# An antibody Fv against a bacterial biotin carboxyl carrier protein

The target is the biotin carboxyl carrier protein of a bacterial acetyl-CoA carboxylase, the subunit that ferries biotin between the enzyme's active sites.

Target sequence: MGNLVSPLAGNVWKINVSVGDVVEMDDEVIILEALKMETPIYASDAGTVVKIAVKEGESVSEDQVLVVIE

Starting Fv: VH: QVQLQQSRAELARPGASVKMSCKASGYTFTLAIIQWVKQRPGQALEWIGYIRFYNGKTKNNQKFKDKATLTADKSSSTAYMQLSSLTSDDSAVYYCARKEVGSEYWGQGTTLTVSS VL: DIVLTQSPAILSVTPGDSVSLSCRASQSVNTLLHWYQQRSHESPRLLITYANILASGIPSRFSGNGSGTDFTLNINSVETEDFGMYFCQQTKRGTGTFGGGTKLEIK

The site spans strand residues, including W13, K14, M37, E38 and P40, and neighboring loops, one containing the acidic E24, D26, D27 and E28. Antibody residues are marked HC (heavy chain) or LC (light chain) and numbered sequentially along each chain; unmarked residues belong to the target.

All structures and binding changes here come from a computational model, and none is measured. Each variant is compared with the parent, the best design up to that point.

## The light chain and the acidic loop

Gain, loss or no change in predicted affinity from T to H at LC position 91?

Prediction: No change. Threonine at this CDR3 position only grazes E28, and the larger histidine does no more. The parent keeps LC T91.

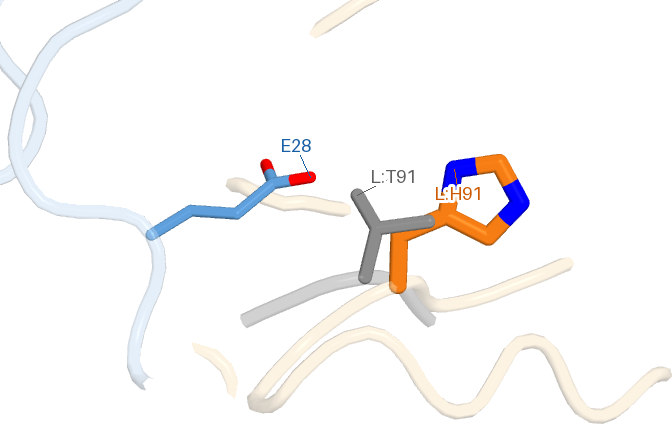
T to H at LC position 91 beside target E28, with the old side chain gray, the new one orange and target residues blue. Here and below, any dashes link polar atoms that lie close in one sampled model; the text goes by what most predictions agree on, which may be fewer bonds.

Does the variant with N to W at LC position 30 gain or lose predicted affinity relative to the parent?

Prediction: It gains affinity. The CDR1 asparagine hardly reaches N16, whereas tryptophan lies against N16, V17 and D27. Its broad ring probably covers surface that the small amide leaves exposed. Nearby, LC K92 gains a salt bridge to D27, while LC R93 loses its packing against that residue. This variant becomes the parent.

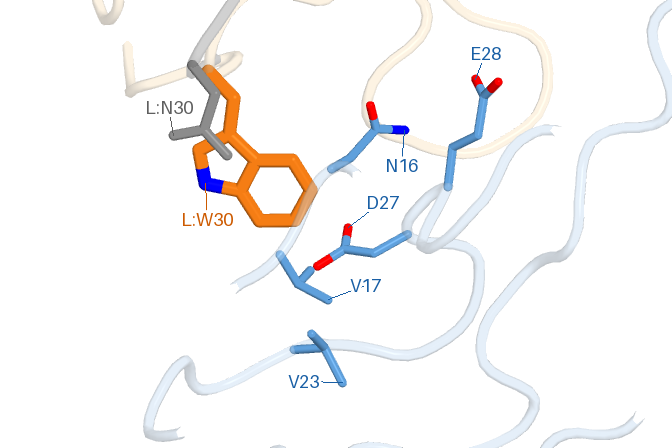
N to W at LC position 30, with target N16, V17, V23, D27 and E28.

Is K to R at LC position 92 harmful or helpful to the modelled complex?

Prediction: Helpful. Arginine preserves lysine's salt bridge to D27 and its backbone hydrogen bond to E28, and also rests against D27. The flat guanidinium group plausibly offers more contact surface for the same charge. Elsewhere, HC T28 meets L35. LC R92 is carried forward.

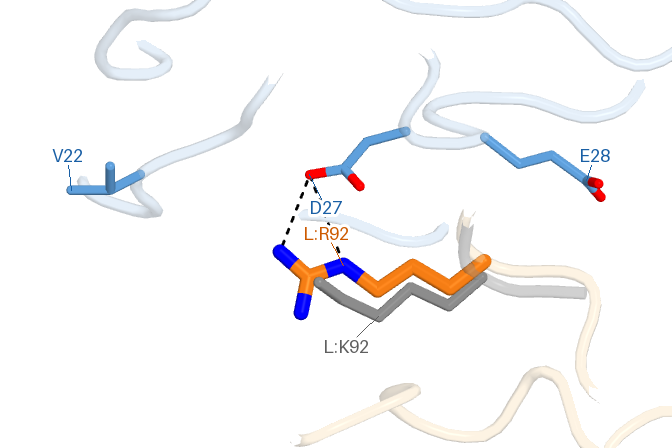
K to R at LC position 92, with target V22, D27 and E28.

Gain, loss or no change in predicted affinity from R to Y at LC position 92?

Prediction: A large loss. Tyrosine only brushes D27, and both the salt bridge and the backbone bond to E28 disappear. D26 also loses its salt bridge to HC K59 and its backbone bond to LC G94, while HC R52 trades a hydrogen bond to the P40 backbone for one to Y42. LC I53 newly contacts K14. A positive charge here seems to help anchor the whole acidic loop, and the parent retains arginine.

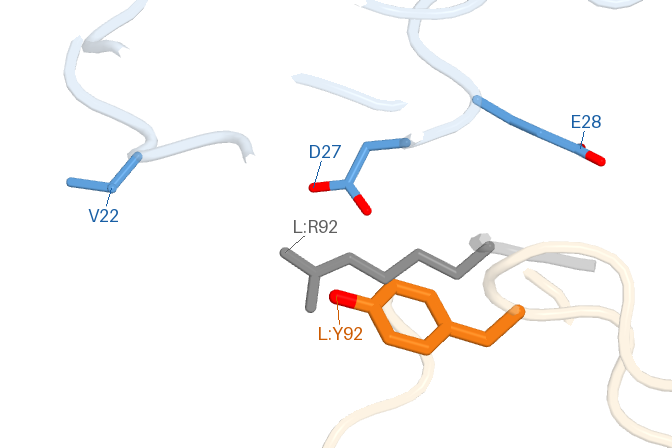
R to Y at LC position 92, with target V22, D27 and E28.

## The heavy-chain loops

Does the variant with I to V at HC position 33 gain or lose predicted affinity?

Prediction: Neither; affinity is conserved. The shorter CDR1 side chain withdraws to the edge of P40, and HC T28 loses L35. New contacts of HC F29 with M37 and HC L31 with L8 may compensate. The parent is unchanged.

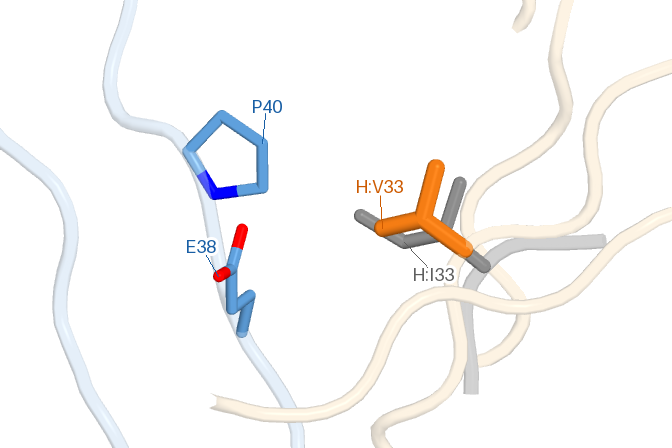
I to V at HC position 33, with target E38 and P40.

Is G to S at HC position 102 harmful or helpful to the modelled complex?

Prediction: Neither; roughly neutral. The CDR3 glycine skims W13 and E38, and serine finds no lasting partner. HC K99 gains a salt bridge to E38 and HC T28 loses L35, with no net benefit. Glycine stays.

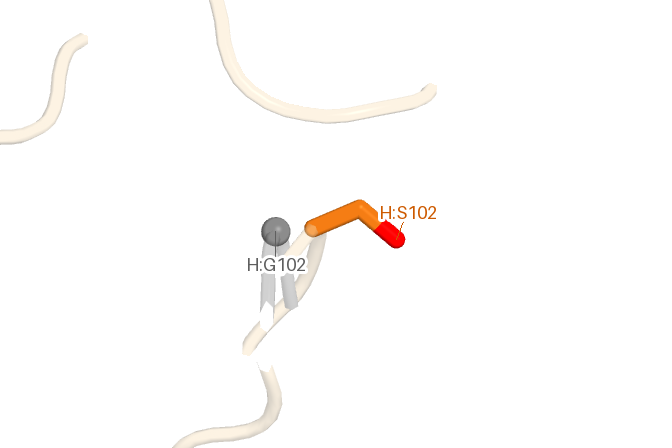
G to S at HC position 102, with no target residue near enough to draw.

Gain, loss or no change in predicted affinity from Y to V at HC position 54?

Prediction: No change. In this parent the CDR2 tyrosine has only a glancing contact with P7, so valine, which makes no consistent contact, has little to forfeit. Hydrogen bonds from HC R52 to the P40 backbone and from LC G94 to the D26 backbone also vanish at no evident cost. Tyrosine is retained.

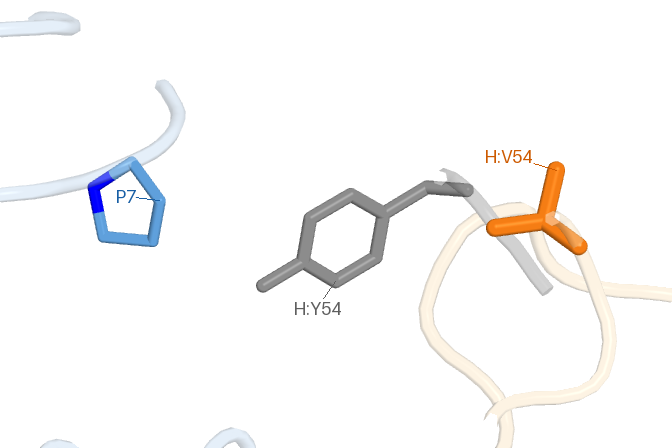
Y to V at HC position 54, with target P7.

## Around the acidic loop and E38

Does the variant with R to K at LC position 93 gain or lose predicted affinity?

Prediction: Neither; affinity holds steady. Lysine keeps the salt bridges to E24 and D27 and still lies against D27, giving up only the packing with E24. Charge appears to matter more than shape at this CDR3 position. The parent keeps arginine.

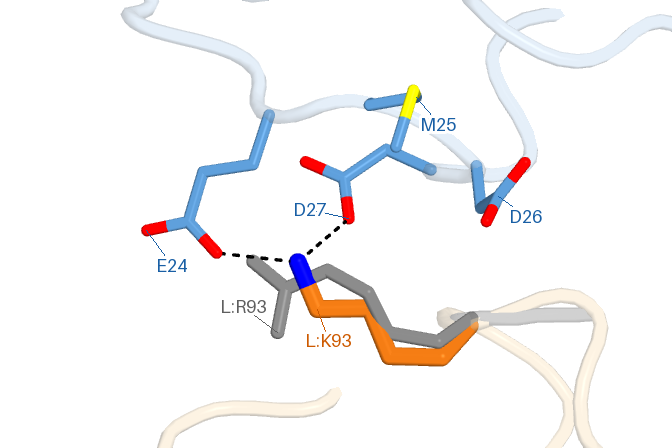
R to K at LC position 93, with target E24, M25, D26 and D27.

Is Y to F at LC position 50 harmful or helpful to the modelled complex?

Prediction: Neither; about even. Phenylalanine loses tyrosine's hydrogen bond and packing with E38, but its ring still sits against W13, K14 and I31. Elsewhere, LC R93 gains contact with D26 and HC I33 loses P40. The ring, rather than the hydroxyl, is probably the useful part of this CDR2 residue. Tyrosine remains.

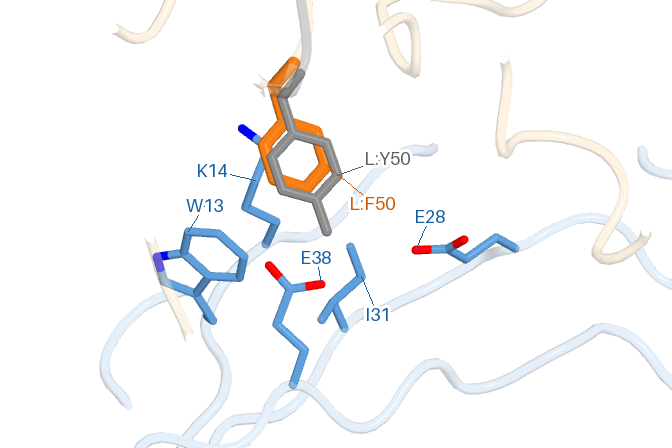
Y to F at LC position 50, with target W13, K14, E28, I31 and E38.

Gain, loss or no change in predicted affinity from W to Y at LC position 30 together with R to H at LC position 93?

Prediction: A large loss. The parent's tryptophan covers N16, V17, V23 and D27, whereas tyrosine offers just a hydrogen bond to the V22 backbone. Histidine still contacts E24 and D27 but, being mostly uncharged, makes hydrogen bonds in place of salt bridges. LC R92 also loses its backbone bond to E28. Either substitution, or both, could be responsible, and neither is kept.

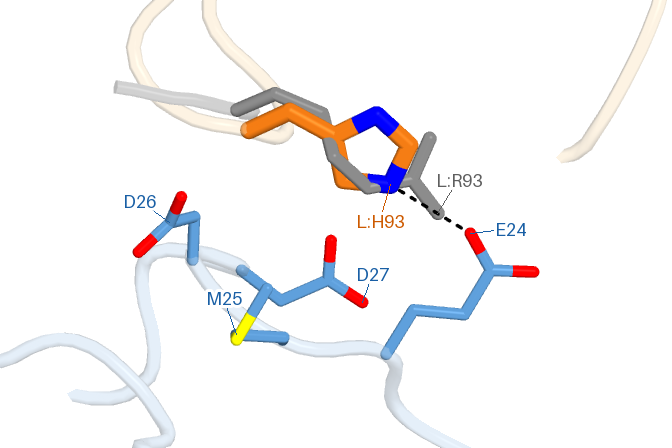
R to H at LC position 93, with target E24, M25, D26 and D27.

Does the variant with K to R at HC position 99 gain or lose predicted affinity?

Prediction: Neither; affinity is conserved. Both long, basic side chains lie along E38 from CDR3, and arginine adds no new interaction. The parent keeps lysine.

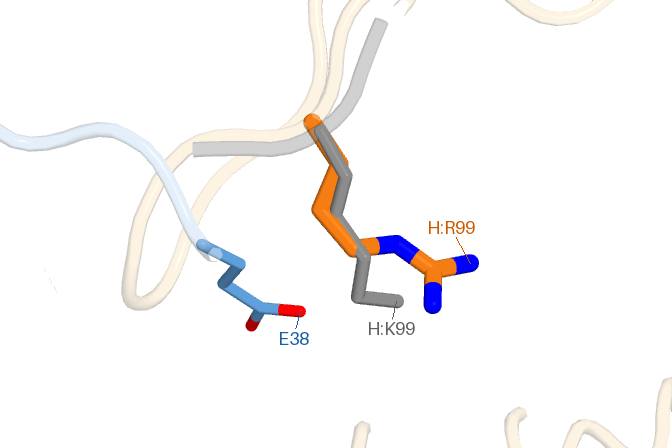
K to R at HC position 99, with target E38.

## The surface from A34 to Y42

Is I to P at HC position 33, combined with R to L at HC position 52, harmful or helpful to the modelled complex?

Prediction: Helpful. Proline maintains isoleucine's contact with P40. Leucine in CDR2 gives up arginine's hydrogen bond to the P40 backbone and only grazes Y42, while HC A32 settles against M37. These contacts do not clearly explain the gain, and neither substitution can be credited alone. Both enter the parent.

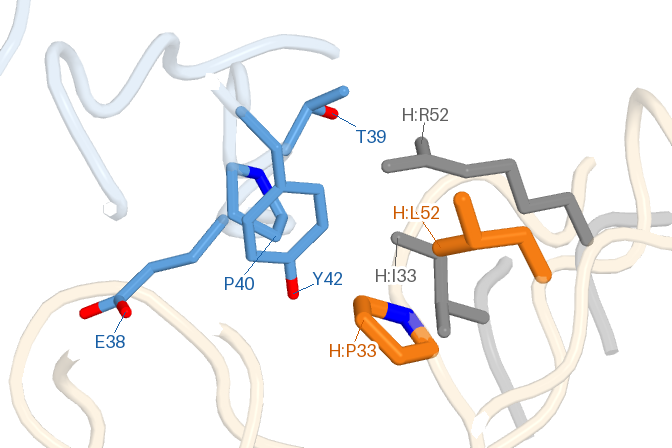
I to P at HC position 33 and R to L at HC position 52, with target E38, T39, P40 and Y42.

Gain, loss or no change in predicted affinity from T to Y at HC position 30?

Prediction: No change. Neither side chain engages the target consistently from this CDR1 position, so the added ring apparently has nothing to cover. Threonine stays.

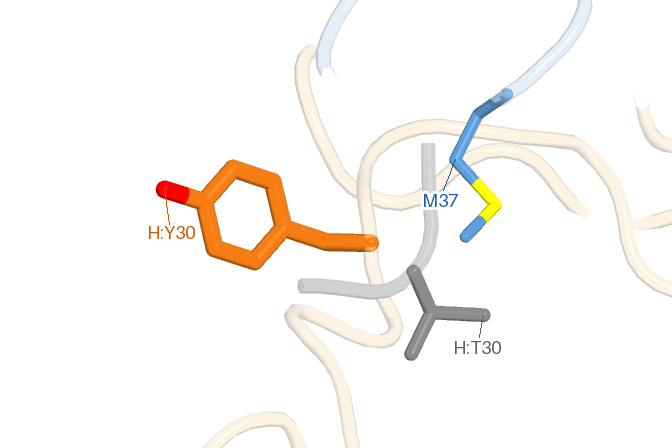
T to Y at HC position 30, with target M37.

Does the variant with P to L at HC position 33 gain or lose predicted affinity?

Prediction: It gains affinity. Both residues contact P40; meanwhile HC E100 gains contact with K36 and HC L31 draws away from M37. Leucine may fit the nonpolar ring of P40 more snugly, though the contacts alone do not establish this. The variant becomes the parent.

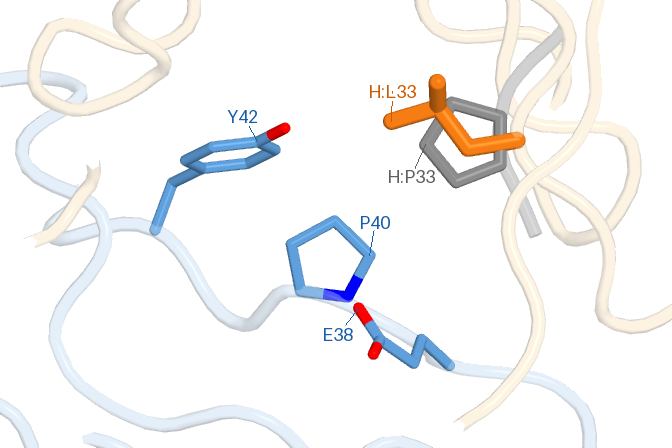
P to L at HC position 33, with target E38, P40 and Y42.

Is L to Y at HC position 31, combined with L to S at LC position 32, harmful or helpful to the modelled complex?

Prediction: Helpful. The HC leucine scarcely reaches M37, whereas tyrosine nestles among L8, A34, L35 and M37 and forms a hydrogen bond with T39 involving the backbone. The LC serine exchanges leucine's packing against N16 and E28 for a hydrogen bond to E28. LC Y50 shifts its hydrogen bond and packing from E38 to E28, LC I53 meets W13, and HC E100 loses M37. An aromatic ring plausibly suits the nonpolar patch, and a small hydroxyl the carboxylate, but their contributions cannot be separated. Both are kept.

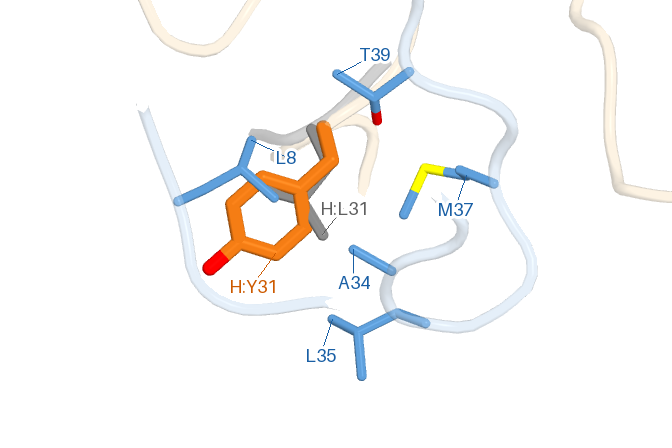
L to Y at HC position 31, with target L8, A34, L35, M37 and T39.

## The whole interface

The best design carries HC Y31, HC L33, HC L52, LC W30, LC S32 and LC R92. It is predicted to bind far better than the starting Fv, with a confidently modelled interface.

Final Fv: VH: QVQLQQSRAELARPGASVKMSCKASGYTFTYALIQWVKQRPGQALEWIGYILFYNGKTKNNQKFKDKATLTADKSSSTAYMQLSSLTSDDSAVYYCARKEVGSEYWGQGTTLTVSS VL: DIVLTQSPAILSVTPGDSVSLSCRASQSVWTSLHWYQQRSHESPRLLITYANILASGIPSRFSGNGSGTDFTLNINSVETEDFGMYFCQQTRRGTGTFGGGTKLEIK

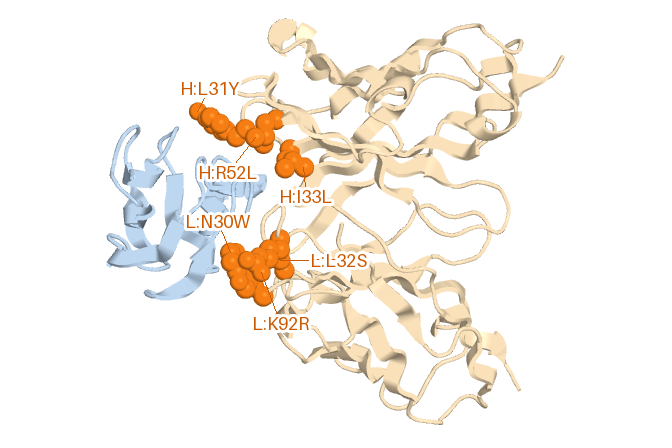
The final complex, with the target pale blue, the binder pale orange and side chains that differ from the start as orange spheres.

The predictions favor positive charge along the target's acidic loop. Arginine is preferred at LC position 92, facing D27, while arginine or lysine serves at LC position 93, facing E24 and D27. HC K57 and HC K59 pair with D26, and the hydroxyls of LC S32, LC Y50 and LC T91 meet E28.

Beyond these polar contacts, the predictions favor broad or nonpolar side chains: tryptophan at LC position 30 over N16, V17 and V23, an aromatic ring at LC position 50 against W13, K14 and I31, and leucine at HC position 33 on P40. Tyrosine at HC position 31 covers the patch around M37, although its support comes only from a paired substitution. HC V101, never varied, contacts W13 and E33 and bonds to the K36 backbone.

The changes to avoid, on these predictions, are tyrosine in place of the basic residue at LC position 92, and tyrosine at LC position 30 combined with histidine at LC position 93. Added bulk at marginal sites, such as HC positions 30 and 102 or LC position 91, brings no computed benefit.